Scientist: The target is a DUF3791 domain-containing protein from Methanomethylophilus alvi: MTELNPKKVSEYVIAAFSEAHGMSVSDAREFIDRYGGTEYIERCYKSFAHMMAPDMVNTLRRHIEWAGGTCPPIVRTDI

The starting binder is a nanobody, numbered sequentially along its chain: QVQLQESGGGLVQPGGSLRLSCAASGTPIVFITMGWYRQAPGKERELVASIDSDDNIKYAESVEGRFTISRDNVKNTLYLQMNSLKPEDTAMYYCRDEDSGSWGQGTQVTVSS

The two are predicted to dock like this:
């Protein structure tokens, strides 16, 4: 069984968040990091790794809002 | 939990090419080990190629240099590009989630003149 890496999971979730919101990866990372999102993903990486990308994005959005942030609207509508 | 569906099989002449696809749902395949297997009539199912979450790839000796495994993490789809096909490549091809043990239903590849 392949060993799962928390950083690999966080990088994947950040990329999915970037895509869902029409942001660059660097802008998404900065926004997510502002609210402790990368640490959150890495702490919970096993749970994230079992989600499909839309669920990852929504879970991260809920965390950011809980932490006091306001997420931009999702712009990816073609699923 | 993971659902796998293969496509892209068919009839091709020796020396031809095919690309197999395996659409996966239920879990991101980027985090798991995925494999392609094949089974010819009267033979055991054998590993053709695998790719793990770190992009370490293995090939069966009989296909190395001719087949290429890859995946598209956006489409959550595993691929097998098969070049320089030979009659001995004729088989039902299956994708497999190596972590759960789940199999697709298979797609037939027939190499015949």

Where do they meet?

Colleague: The site spans the target's helical K8, V9, Y12, A49 and M56, plus loop residues M1 to L4 and H50 to M52. The binder starts out mainly using CDR1. All structures and effects here are computed, and none is confirmed by experiment.

Scientist: The first trial changes the binder's CDR1: P to L at position 28 and F to S at 31. P28 rests on target M51 and M52, and F31 on L4, K8, V9, Y12, A49 and M56.

Colleague: The pair is predicted to weaken binding, with no reliable pose. Serine probably cannot cover that largely hydrophobic patch, though L28 may share the blame.

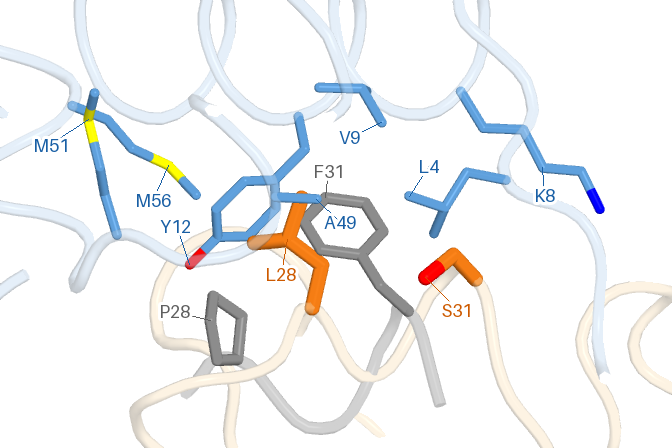
P28L and F31S near target Y12, M51 and M56, with old side chains gray, new ones orange and target residues blue. The close-ups each come from a single predicted structure, whose polar contacts are dashed; the text goes by what most predictions agree on, which may be fewer bonds.

Scientist: What about S to D at position 53 in CDR2, and D to I at 99 in CDR3? S53 has a backbone hydrogen bond with target K8; D99 grazes M1 and T2.

Colleague: That is computed to be unfavorable. The placement becomes uncertain, so contacts cannot explain why.

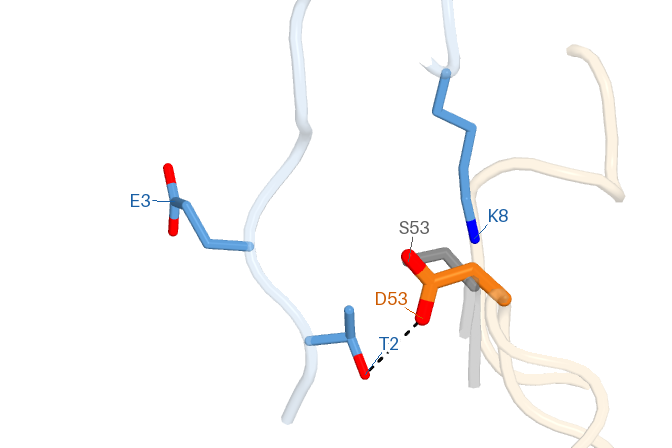
S53D beside target T2, E3 and K8.

Scientist: Take T to Y at position 27, F to L at 31 and D to A at 99. T27 only skims target A49, H50 and M52.

Colleague: These are predicted to strengthen binding greatly, and become the running best. The pose shifts: Y27 lies against target H50 and M51, L31 against K8, V9 and Y12, and A99 against E3 and L4. Binder P28 moves onto target Y12 and M56, and binder I32 reaches H50. Plausibly tyrosine buries more surface and alanine removes a negative charge near target E3, but no mutation earns credit alone.

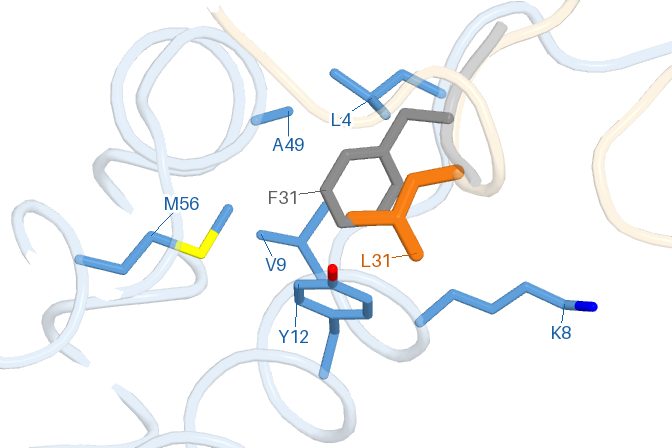
F31L among target K8, V9 and Y12.

Scientist: On that design, try G to L at position 26 and T to L at 33. G26 brushes target H50 to M52. T33 contacts M1 and E3, hydrogen bonding to the backbones of T2 and E3.

Colleague: The result is computed to be favorable, so both join the running best. L26 remains peripheral. L33 sits against target M1 to E3 and keeps the backbone-to-backbone bond with E3, while binder N56 gains target M1. Added nonpolar contact may outweigh the lost bond to T2.

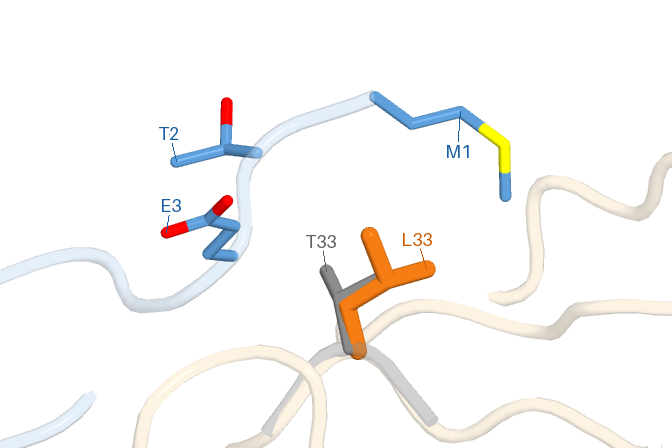
T33L against target M1, T2 and E3.

Scientist: Next is Y to T at position 27, P to T at 28 and L to F at 31. Y27 covers target H50 and M51; P28 meets Y12, M52 and M56; L31 meets K8, V9, Y12 and A49.

Colleague: Predicted binding weakens sharply, and no dependable pose emerges. The starting design had T27 and F31, but they may not suit the shifted arrangement.

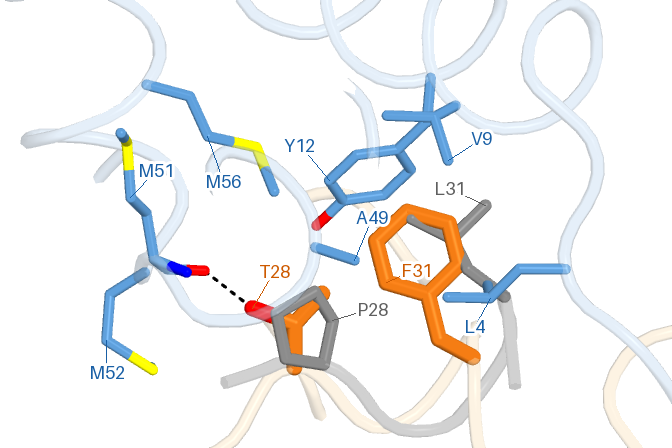
L31F and P28T near target V9, Y12 and M56.

Scientist: And Y to H at position 27, L to S at 33 and D to E at 54? Besides those CDR1 contacts, this alters D54's salt bridge with target K8.

Colleague: The combination is computed to be highly unfavorable, with no settled placement. Glutamate keeps the charge, so I suspect the smaller, more polar CDR1 side chains.

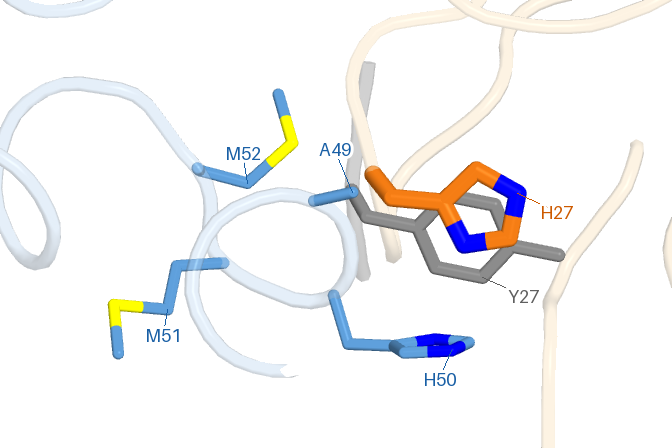
Y27H beside target H50 and M51.

Scientist: Suppose it's Y to T at position 27 and P to L at 28, the neighbors touching target M51 and M52?

Colleague: They are predicted to weaken binding severely, leaving the pose unresolved. Losing the aromatic ring or proline's backbone constraint could each unsettle CDR1.

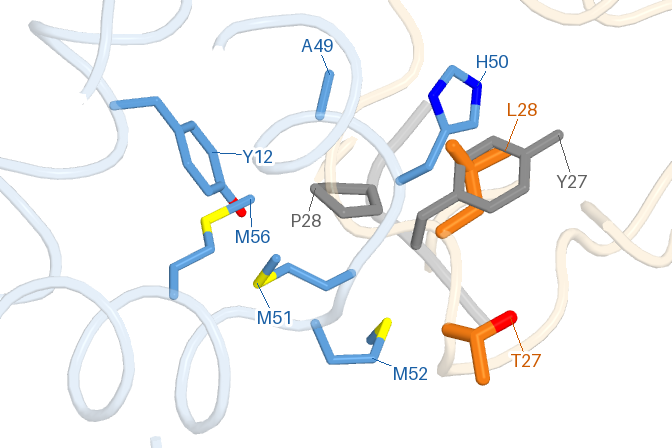
P28L and Y27T, laid onto the earlier pose, near target Y12, H50 and M51.

Scientist: Consider D to G at position 54, the partner of target K8, and S to D at 100, which touches target H50.

Colleague: This is computed to be strongly unfavorable. G54 hardly reaches K8, while D100 still contacts H50. The missing salt bridge is a likely cause, although the new charge at 100 could also cost something.

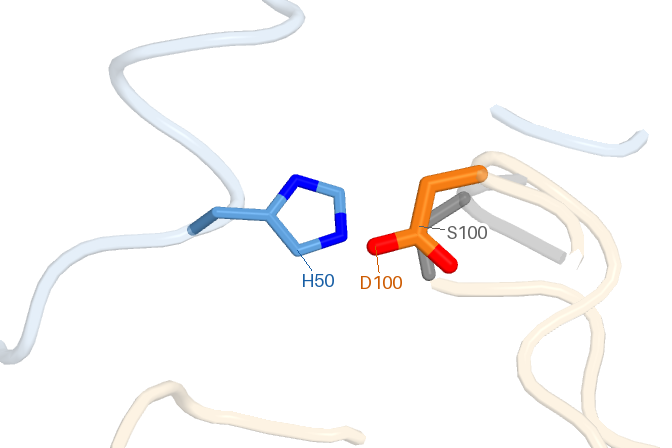
S100D next to target H50.

Scientist: How about Y to P at position 27, over target H50 and M51, with N to D at 56, against target M1?

Colleague: A large weakening of binding is predicted, without a trustworthy pose. Proline lacks tyrosine's reach, and a charge may sit poorly beside methionine.

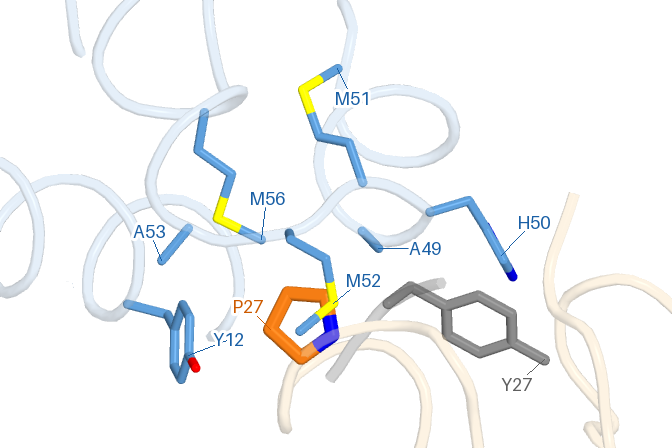
Y27P, laid onto the earlier pose, near target H50 and M51.

Scientist: Now I to R at position 32, L to I at 33 and S to N at 50. I32 leans on target H50, L33 spans M1 to E3, and S50 grazes M1.

Colleague: These are computed to be very unfavorable. R32 contacts target L4 and hydrogen bonds to A49's backbone, but I33 keeps only M1, and N50 has no steady partner. Binder D97 also loses its hydrogen bond to target H50. The new bond apparently cannot repay those losses.

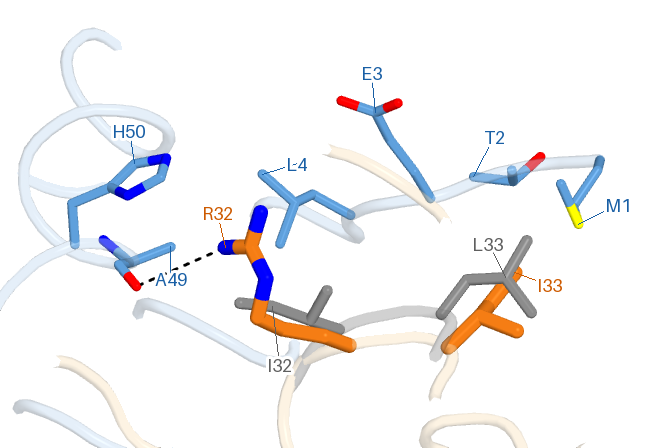
I32R and L33I near target M1, L4, A49 and H50.

Scientist: What of L to W at position 31, K to L at 58 and E to N at 98? L31 occupies the patch around target V9, K58 contacts M1, and E98 skims E3.

Colleague: The trio is predicted to weaken binding substantially, and its placement is doubtful. Tryptophan may be too bulky there.

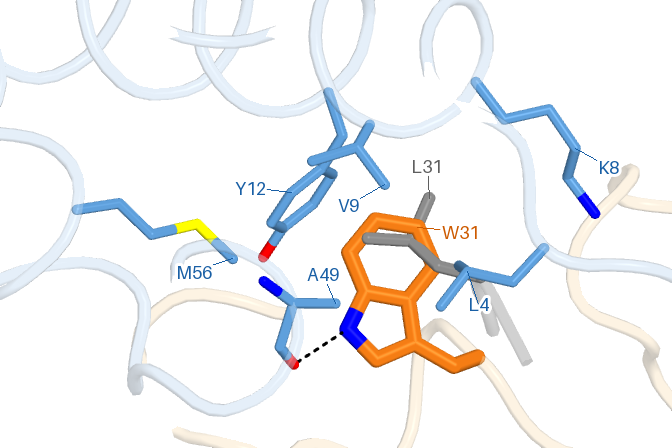
L31W among target K8, V9 and Y12.

Scientist: Another trial has L to I at position 33, S to G at 50 and D to T at 52. All three original residues border target M1.

Colleague: It is computed to be markedly unfavorable, with no convincing pose. Isoleucine branches closer to the backbone than leucine and may disturb the pairing with target E3, though neither trial isolates it.

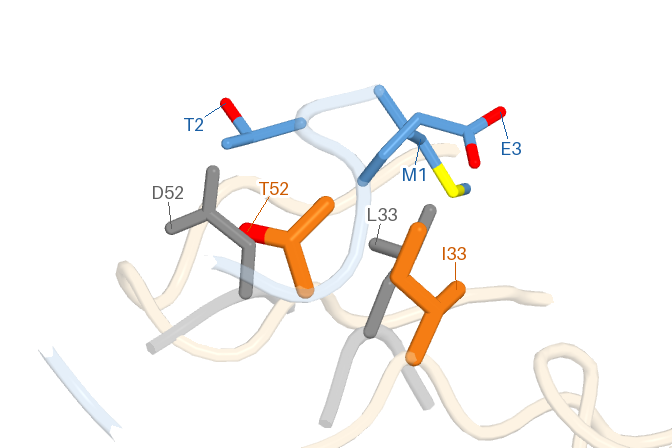
L33I and D52T near target M1, T2 and E3.

Scientist: Then L to Y at position 26, L to F at 31 and D to Y at 52? L26 brushes target H50 to M52, L31 meets V9 and Y12, and D52 touches M1.

Colleague: Binding is predicted to weaken considerably. Three added rings could crowd the interface, but without a reliable pose that is conjecture.

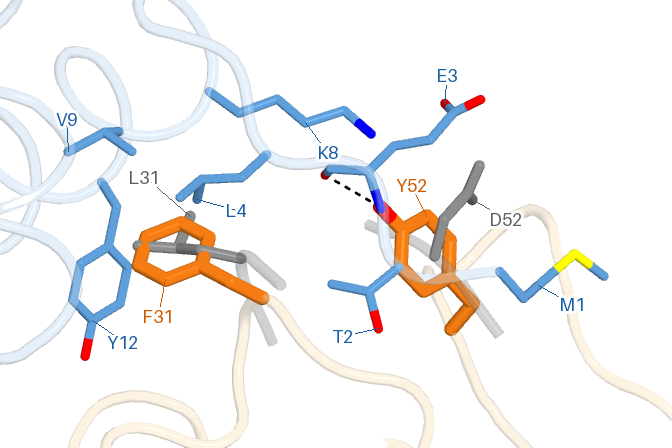
L31F and D52Y near target M1, V9 and Y12.

Scientist: Take L to G at position 26 and Y to T at 27, both by target H50 and M51, plus V to I at 30, which rests on target Y12.

Colleague: The set is computed to be heavily unfavorable. G26 stays peripheral, I30 keeps Y12, and T27 hydrogen bonds to target A49's backbone. But binder I32 trades target H50 for L4, and L33 loses its bond with E3. Removing tyrosine may let the whole loop slip.

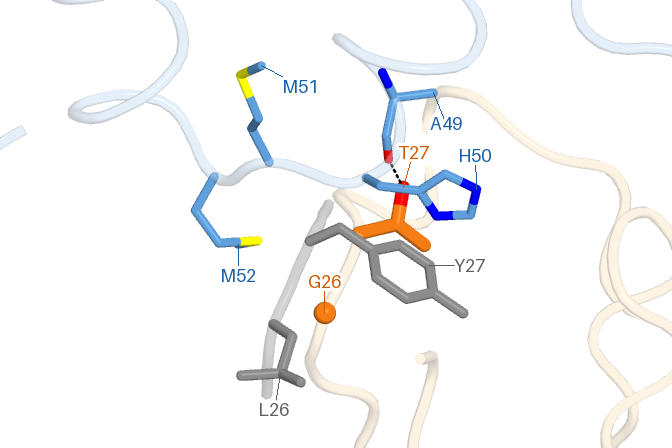
Y27T and L26G beside target A49, H50 and M51.

Scientist: And D to W at position 54, which pairs with target K8, alongside E to H at 98, just touching target E3?

Colleague: These are predicted to weaken binding greatly, with the pose uncertain. Like glycine, tryptophan cannot form the salt bridge, which may explain it.

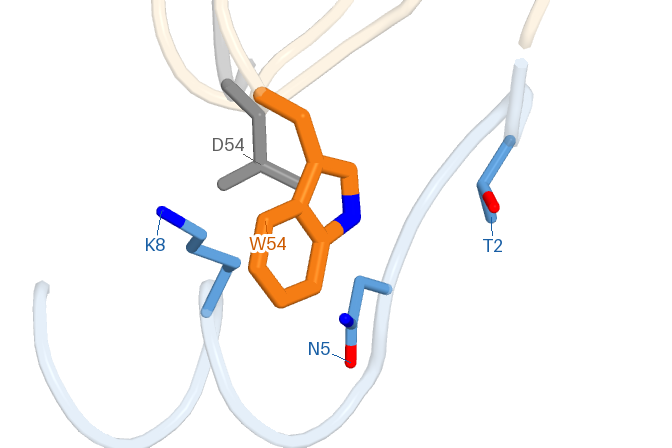
D54W, laid onto the earlier pose, near target N5 and K8.

Scientist: What about L to P at position 31, E to R at 98 and A to G at 99? L31 sits by target V9, E98 near E3, and A99 against E3 and L4.

Colleague: That is computed to be deeply unfavorable, and no firm pose appears. Proline and glycine both offer less nonpolar surface and may reshape their loops.

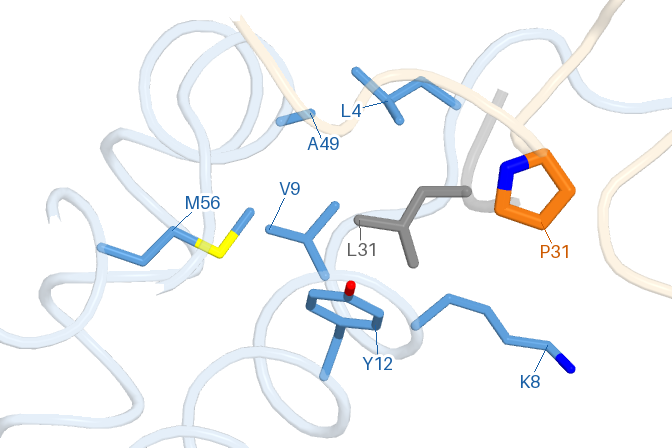
L31P, laid onto the earlier pose, near target K8, V9 and Y12.

Scientist: Consider Y to T at position 27 and I to N at 32, both residues that lean on target H50.

Colleague: Together they are predicted to weaken binding sharply, leaving no credible placement. Small polar side chains probably leave that histidine poorly covered.

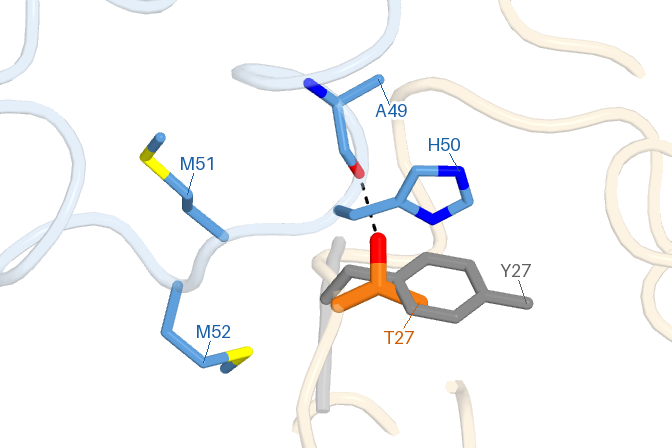
Y27T near target H50 and M51.

Scientist: Which design comes out best overall?

Colleague: The fourth trial's, carrying L26, Y27, L31, L33 and A99. Its modelled interface is confident, and it is predicted to bind far more strongly than the start: QVQLQESGGGLVQPGGSLRLSCAASLYPIVLILMGWYRQAPGKERELVASIDSDDNIKYAESVEGRFTISRDNVKNTLYLQMNSLKPEDTAMYYCRDEASGSWGQGTQVTVSS

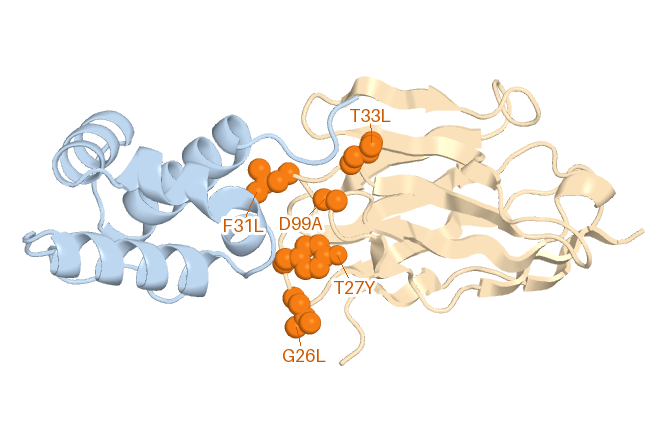
The final complex, target pale blue and binder pale orange, with side chains changed from the start as orange spheres.

Scientist: So what does this target want?

Colleague: The predictions favor a largely hydrophobic CDR1: tyrosine at 27 over target H50 and M51, proline at 28 and leucine at 31 around target Y12, isoleucine at 32 on target H50, and leucine at 33 with its backbone bonded to target E3. They also favor aspartate at 54 facing target K8, and small, uncharged alanine at 99 by target E3 and L4.

They argue against replacing Y27, putting rings at 31, using isoleucine or serine at 33, or removing the charge at 54. Every trial combines mutations, so each preference remains an inference.